# Fitting a minibinder to a DUF5675 domain

A phenylalanine on a strand of the target, a DUF5675 domain-containing protein, was the landmark of this site: three phenylalanines of the starting 76-residue minibinder gathered around it, and a binder serine hydrogen-bonded to its backbone. All structures and binding effects here were computed rather than measured, and may be mistaken.

Target sequence: MELNLTRVYKCGGTNGTLTLNGHFICFTIELPWQENQRNISCIPEGKYQLRSRYSPNFNNHLEILDVYGRTLILIHPANNAIEELRGCIAPVMQLTGIGTGIYSRLALKKLLSIFHQLKENNDKLFLNINSNRYEYLRKIQQTHT

Starting binder: QEDEDDEDLTEEEEEKLMARMYENFEELVKNGGADGGGWESFMRFQKEFREFFRERRRRRRFRRSRSFRRFRRFRR

Backbone model:
């Protein structure tokens, strides 16, 4: 079973949608793509295993495992990617701009409910991160011109 | 003394939020950030999200009603 995150890359951040089998869950915000550099880039596209995690700061949340060149990549609450993220992904109920949104804790609560229901019937759960190839290629052309 | 000001929306604010969510989803579909076949699922999401706000308003009113009754009893 896998969740799907489909991204749109922008200069100041990355917005997307999170779905399960075509069902909309929430929007997402992330850092812009910066060559997978620590602290300033969103993580590479690909398929990652998810695991439940807890911390005092974020309460219950999710960890994205085995990200090349990165450590402790989480799905946790945030409203502003540049201000609050260092490579993590924040679910939000509404986008307010490039890399910004609101009601992130509510979005995470919904996502965790779905994740735990799926976990009852599956040993491993995955996140597939992708983008529309046409949009990605357009972005690369705009950056190099 | 308000308990959860940042989480309460009026009906008007809720309607504006729903409209902006619709616009955000539509924009992402146009820019390849959402599955175009996902509109039905998104519309169900909006219905669920609206119900969430309705439930939160009911709980807030219920707590305020309880607090108001308790405050009156202390006065008397």
């Amino acid at each position: 079973m896998e969740l799907n995150l489909t991204r749109v890359y922008k200069c100041g951040g990355t917005n997307g949608t999170l779905t399960l089998n075509g069902h909309f869950i929430c929007f997402t915000i992330e850092l812009p793509w910066q060559e997978n550099q620590r602290n300033i880039s969103c993580i590479p596209e690909g398929k990652y295993q998810l695991r439940s995690r807890y911390s005092p700061n974020f309460n219950n949340h999710l960890e994205i495992l085995d990200v090349y060149g990165r450590t402790l990549i989480l799905i946790h609450p945030a409203n502003n990617a540049i201000e609050e993220l260092r490579g993590c992904i924040a679910p939000v109920m509404q986008l307010t701009g490039i890399g910004t949104g609101i009601y992130s804790r509510l979005a995470l609560k919904k996502l965790l409910s779905i994740f735990h229901q799926l976990k009852e019937n599956n040993d491993k759960l995955f996140l597939n991160i992708n983008s529309n190839r046409y949009e990605y290629l357009r972005k690369i052309q705009q950056t190099h011109t | 003394q308000e308990d959860e000001d940042d989480e309460d929306l009026t009906e008007e604010e809720e309607e504006k939020l729903m409209a902006r969510m619709y616009e955000n989803f539509e924009e992402l579909v146009k820019n390849g950030g959402a599955d175009g076949g996902g509109w039905e699922s998104f519309m169900r999401f909006q219905k669920e999200f609206r119900e969430f706000f309705r439930e939160r308003r009911r709980r807030r009113r219920f707590r305020r009603s309880r607090s108001f009754r308790r405050f009156r009893r202390f006065r008397r």

Each variant was made from the template, meaning the best design so far, and compared with it.

## 1. Glycine 33 to alanine

In silico, affinity fell sharply with glycine 33 to alanine. The backbone of this binder loop residue had hydrogen-bonded to target Thr17, and the variant could not be placed reliably. The loop may need a conformation, or a close approach, that only glycine allows.

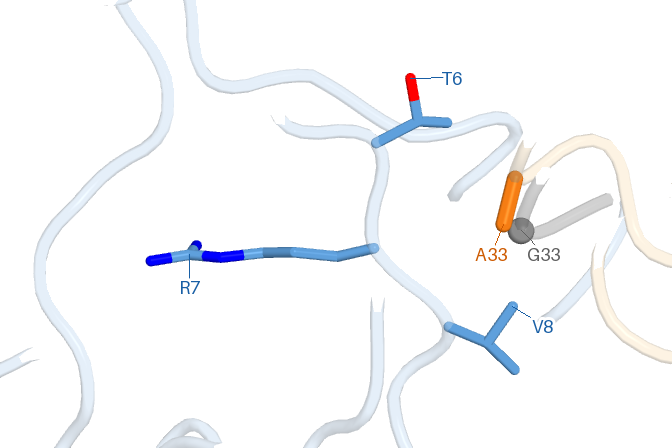
Glycine 33 to alanine near target Thr6, Arg7 and Val8, with the old side chain gray, the new one orange and target residues blue. Each close-up shows one of several predicted models, with close polar atoms joined by dashes; the description keeps to bonds found in a majority of the models.

## 2. Asparagine 31 to tryptophan, phenylalanine 45 to methionine

With asparagine 31 to tryptophan and phenylalanine 45 to methionine, predicted binding went far down. Binder Asn31, in helix 2, had rested on target Val8, and binder Phe45, in helix 3, on target Phe24, Ile25, Met93 and Lys110. No dependable pose emerged, and either the added bulk or the missing ring could have been responsible.

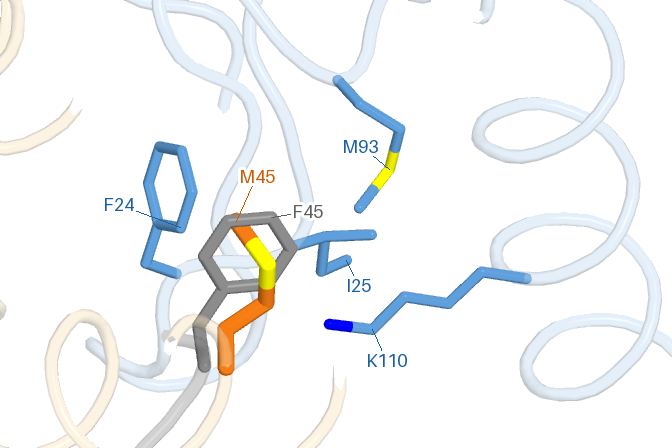
Phenylalanine 45 to methionine, with target Phe24, Ile25, Met93 and Lys110.

## 3. Alanine 34 to glutamate

For alanine 34 to glutamate, the computed verdict was a loss. The loop alanine had sat against target Thr17, whereas the variant's placement was uncertain. A longer, charged side chain probably suited this spot less well than a methyl.

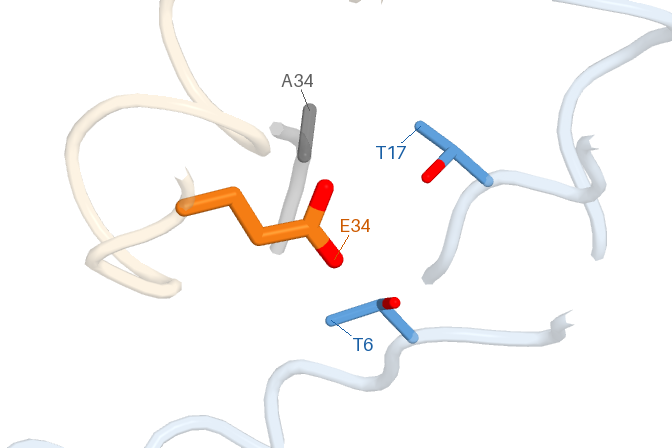
Alanine 34 to glutamate, laid onto the earlier pose, with target Thr6 and Thr17.

## 4. Phenylalanine 53 to leucine

Phenylalanine 53 to leucine seemed to enhance predicted affinity greatly, and this variant became the template. Both side chains reached from helix 3 to target Tyr103. Elsewhere, binder Leu17 and Asn24 gained hydrogen bonds to target Gln94, and binder Met21 met target Phe27, while binder Leu28 and Phe45 left target Leu95 and Lys110, respectively. The smaller residue may have let the helices settle more comfortably.

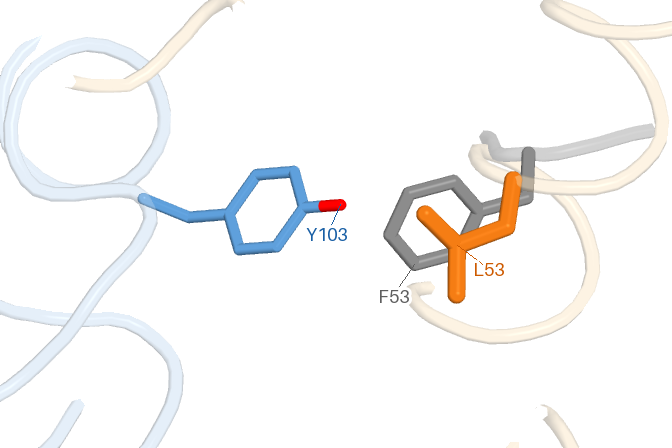
Phenylalanine 53 to leucine beside target Tyr103.

## 5. Lysine 30 to methionine, phenylalanine 49 to leucine

Modelled affinity dropped far below the template's with lysine 30 to methionine and phenylalanine 49 to leucine. Binder Lys30 had no persistent partner, while binder Phe49 had covered target Met93, Tyr103 and Leu106. The variant lacked a trustworthy pose, and neither mutation could be blamed alone.

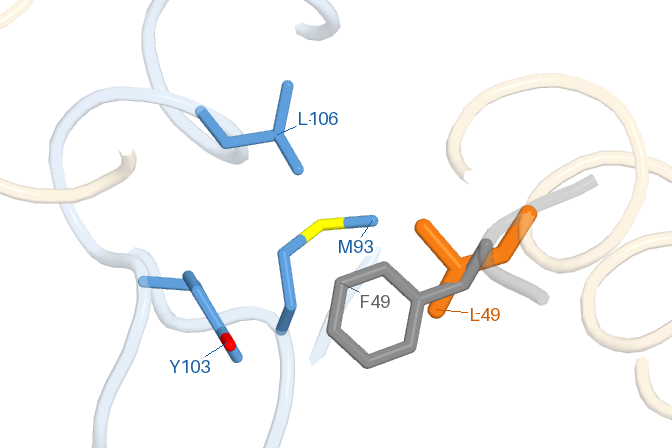
Phenylalanine 49 to leucine, with target Met93, Tyr103 and Leu106.

## 6. Phenylalanine 49 to tyrosine

What phenylalanine 49 to tyrosine did to predicted binding was lower it steeply. The ring kept target Met93 and Leu106 but lost target Tyr103, and the hydrogen bond from binder Asn24 to target Gln94 disappeared. A hydroxyl may be costly to bury in this largely hydrophobic patch.

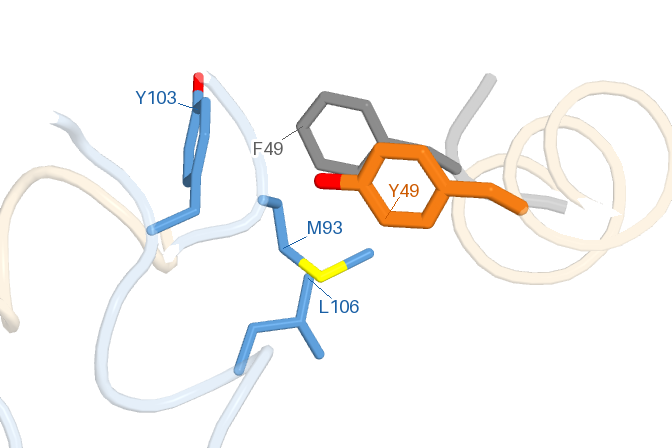
Phenylalanine 49 to tyrosine, with target Met93, Tyr103 and Leu106.

## 7. Alanine 34 to glutamine, arginine 56 to methionine

Alanine 34 to glutamine with arginine 56 to methionine came out as a predicted loss. The glutamine turned a glancing contact with target Thr17 into a hydrogen bond, and the methionine exchanged a hydrogen bond to target Tyr103 for packing against target Leu106. Binder Leu17, Met21 and Asn24 all lost interactions with target Gln94, which perhaps outweighed the new contacts.

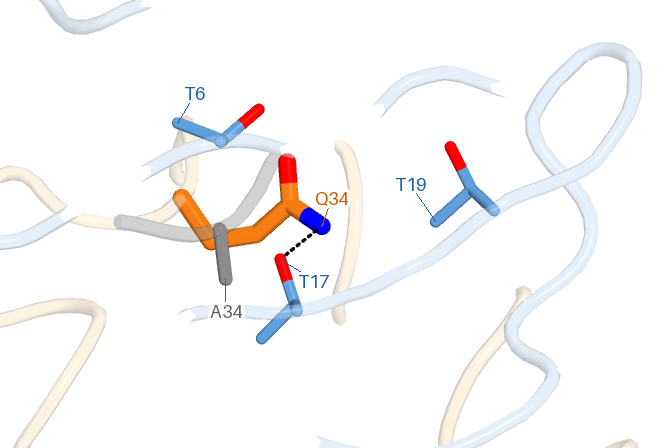
Alanine 34 to glutamine, with target Thr6, Thr17 and Thr19.

## 8. Aspartate 3 to glutamate

Aspartate 3 to glutamate appeared to diminish computed affinity. From helix 1, the aspartate had hydrogen-bonded to target Asn79 and to the backbone of target Tyr103 and Ser104. Glutamate held no lasting contact despite its identical charge, suggesting that the extra methylene spoiled the geometry.

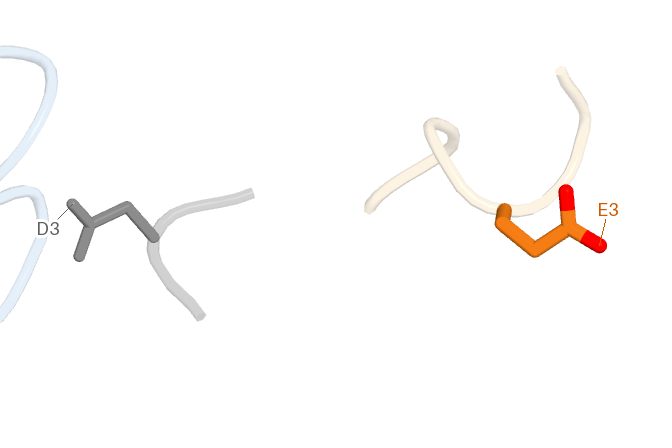
Aspartate 3 to glutamate, with the old binder laid onto the new pose and no target residue near enough to draw.

## 9. Glycine 32 to threonine

In silico, glycine 32 to threonine left affinity far below the template's. The glycine had grazed target Thr6, Arg7, Val8 and Asn132. Threonine leaned on target Thr6, but binder Gly33 lost its hydrogen bond to target Thr17, and binder Asn31 left target Val8. The branched side chain probably reshaped the loop.

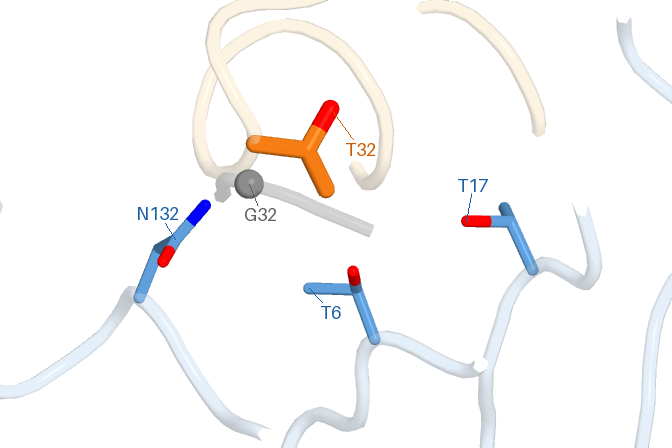
Glycine 32 to threonine, with the old binder laid onto the new pose near target Thr6, Thr17 and Asn132.

## 10. Glutamate 4 to aspartate

Predicted binding went down with glutamate 4 to aspartate. The glutamate had only brushed target Arg105, and the shorter acid found no regular partner. So faint a contact hardly explained the result.

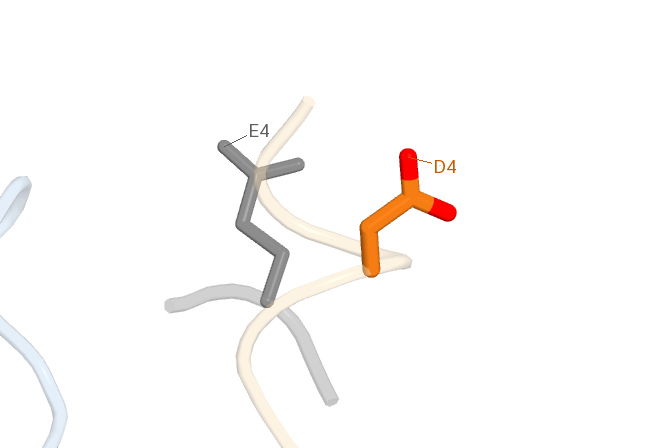
Glutamate 4 to aspartate, with the old binder laid onto the new pose and no target residue within drawing range.

## 11. Phenylalanine 42 to isoleucine

The computed verdict on phenylalanine 42 to isoleucine was a large loss. This helix 3 ring had bridged target Phe24 and Phe27; isoleucine reached only the first, and the binder shifted. Spanning both aromatics apparently called for a broad, flat side chain.

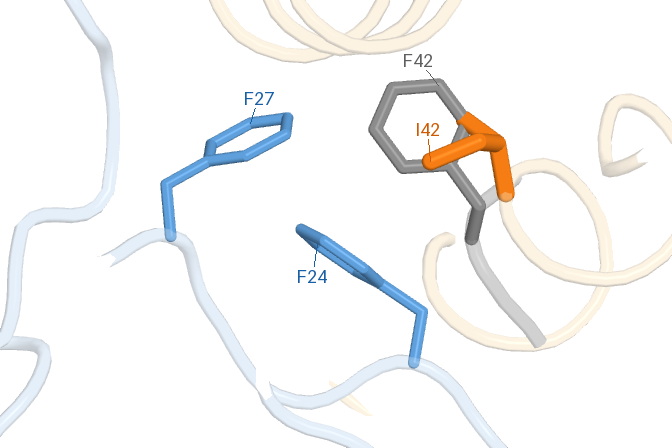
Phenylalanine 42 to isoleucine, with target Phe24 and Phe27.

## 12. Leucine 28 to threonine

Leucine 28 to threonine seemed to weaken modelled affinity severely. The leucine, in helix 2, had nestled against target Val8, Asn15 and Phe27. Threonine instead hydrogen-bonded to target Thr17, the pose moved, and binder Gly33 lost its own bond to that residue. The polar contact was presumably a poor substitute for hydrophobic packing.

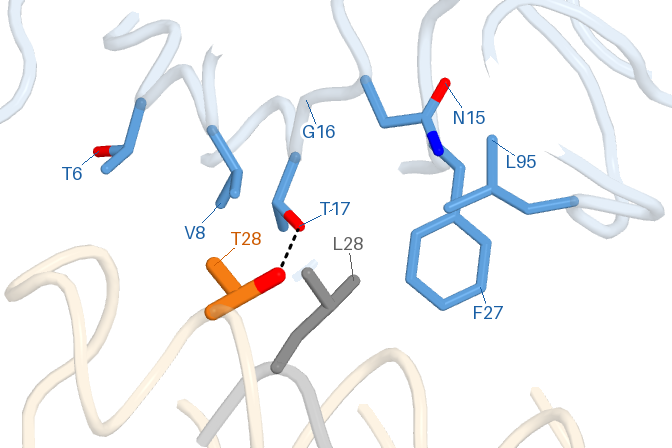
Leucine 28 to threonine among target residues including Val8, Asn15, Thr17 and Phe27.

## 13. Phenylalanine 49 to isoleucine

Computed affinity declined heavily against the template with phenylalanine 49 to isoleucine. The ring had lain on target Met93, Tyr103 and Leu106, and the variant found no convincing placement. Isoleucine is also hydrophobic, so its branching next to the helix backbone may have been the difficulty.

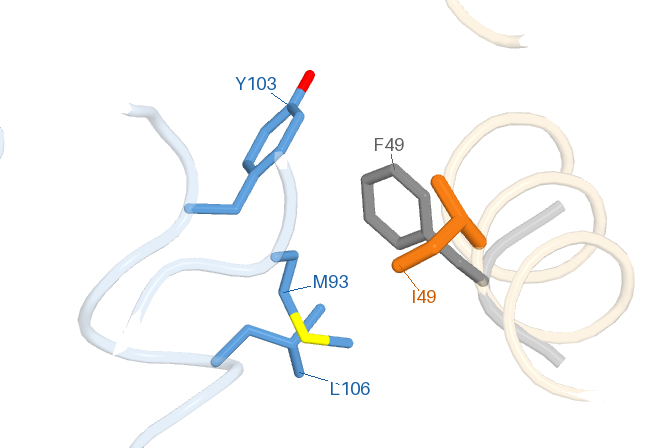
Phenylalanine 49 to isoleucine, with target Met93, Tyr103 and Leu106.

## 14. Leucine 28 to tryptophan

Leucine 28 to tryptophan sent predicted binding far down. The indole spread to target Thr6, Gly16 and Thr17, hydrogen-bonding to the last, while binder Gly33 lost its bond there. Binder positions 25, 28 and 42 all parted from target Phe27. Like threonine, tryptophan seemed to disturb a fit that suited leucine.

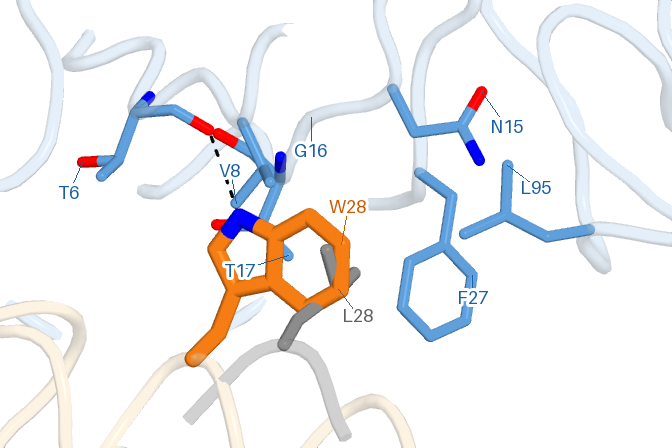
Leucine 28 to tryptophan among target residues including Thr6, Val8, Thr17 and Phe27.

## 15. Arginine 75 to phenylalanine

For arginine 75 to phenylalanine, the verdict was a predicted gain, and the mutation joined Leu53 in the template. The arginine, in the binder's tail, had made no stable contact, whereas phenylalanine lay against target Leu106 and Lys109. The ring plausibly covered nonpolar surface while removing a positive charge near that lysine.

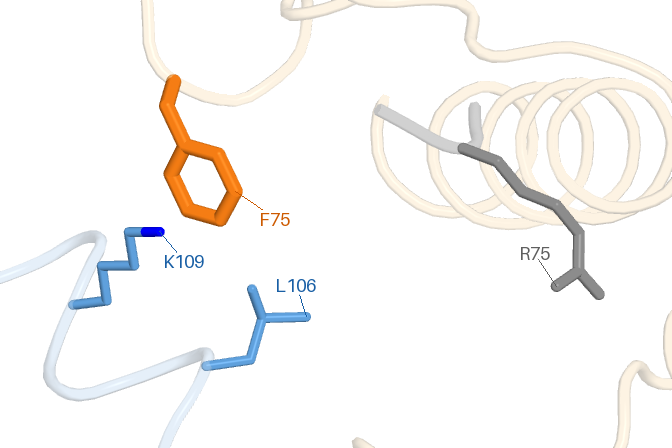
Arginine 75 to phenylalanine, with the old binder laid onto the new pose beside target Leu106 and Lys109.

## 16. Phenylalanine 74 to tyrosine

Phenylalanine 74 to tyrosine appeared to reduce predicted affinity. The phenylalanine had touched target Met93 and Leu106, but tyrosine did not stay on the target, and a new salt bridge from binder Asp3 to target Arg105 did not compensate. As at binder position 49, this patch seemed to disfavor a hydroxyl.

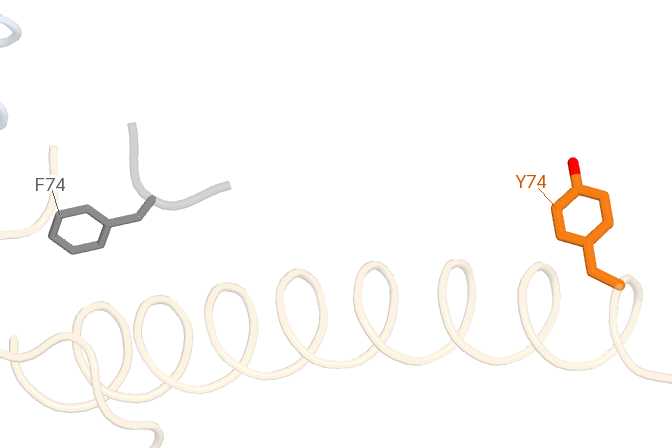
Phenylalanine 74 to tyrosine, with the old binder laid onto the new pose and no target residue close enough to show.

## 17. Phenylalanine 25 to histidine, phenylalanine 45 to leucine

In silico, affinity fell far short of the template's with phenylalanine 25 to histidine and phenylalanine 45 to leucine. Binder Phe25 had contacted target Phe24 and Phe27, and binder Phe45 had contacted target Phe24, Ile25 and Met93. No reliable pose remained. The aromatic cluster was probably weakened, though each mutation's share was unknown.

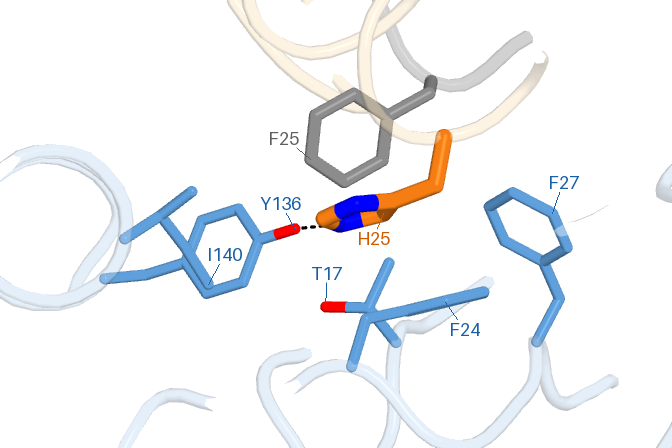
Phenylalanine 25 to histidine, with target residues including Thr17, Phe24 and Phe27.

## 18. Phenylalanine 49 to leucine, phenylalanine 68 to proline

With phenylalanine 49 to leucine and phenylalanine 68 to proline, predicted binding went up, and both were kept. The leucine only skimmed target Met93 and Leu106 and gave up target Tyr103, which binder Leu9 and Leu17 now reached. Binder Gly32 gained a backbone hydrogen bond to target Asn132, while the bonds to target Gln94 were lost.

Binder position 68, in a loop, had no consistent contact before or after. The same leucine had accompanied a large predicted loss in variant 5, so its context apparently mattered, but neither mutation could be credited alone.

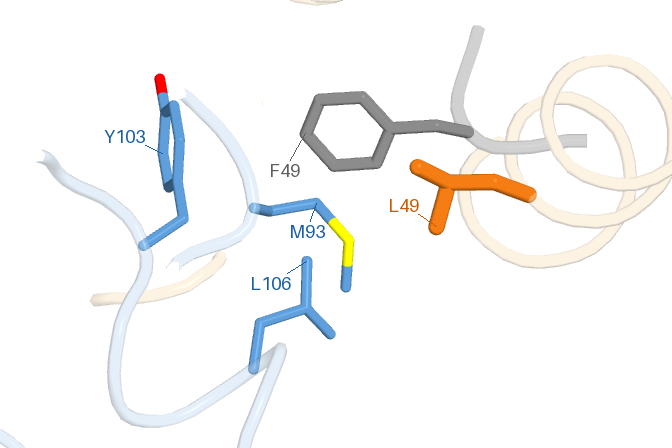
Phenylalanine 49 to leucine, with target Met93, Tyr103 and Leu106.

## What this target wants from a binder

Variant 18 was the best design overall, carrying phenylalanine 49 to leucine, phenylalanine 53 to leucine, phenylalanine 68 to proline and arginine 75 to phenylalanine. Its predicted binding was far better than the starting binder's, and its interface was modelled with confidence.

Final binder: QEDEDDEDLTEEEEEKLMARMYENFEELVKNGGADGGGWESFMRFQKELREFLRERRRRRRFRRSRSPRRFRRFFR

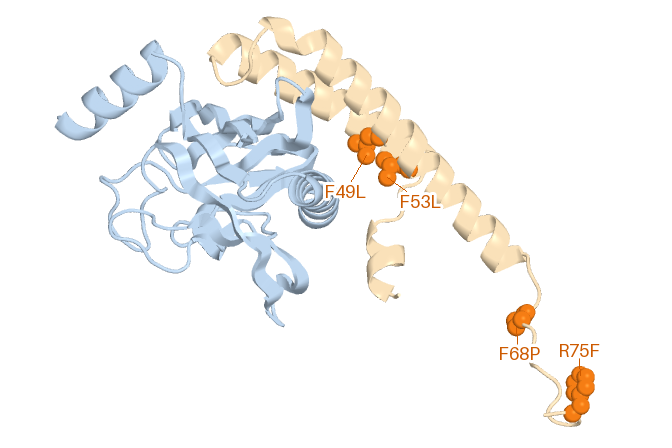
The final complex, with the target pale blue, the binder pale orange and the side chains that differ from the start as orange spheres.

The predictions favored an aromatic core of binder Phe25, Phe42 and Phe45 around target Phe24 and Phe27, although only position 42 was tested alone. Beside it, they favored leucine at binder position 28 and a loop of small residues, Gly32, Gly33 and Ala34, whose backbone could reach target Thr17 and Asn132. Binder Asn24 and Ser41 supplied hydrogen bonds to the target backbone but were never varied.

Around target Met93, Tyr103 and Leu106, the predictions preferred nonpolar binder side chains: leucine at 53, phenylalanine at 74 and 75, and at 49 either phenylalanine or, alongside Pro68, leucine. None of these positions was among the firm contacts of the final model, so their direct roles were less certain. In binder helix 1, Asp3 and Glu4 fared best at their original lengths.

The changes to avoid, by these predictions, were larger residues at binder positions 32 to 34, tyrosine at 49 or 74, isoleucine at 42 or 49, and new hydrogen bonds to target Thr17 made at the expense of existing contacts.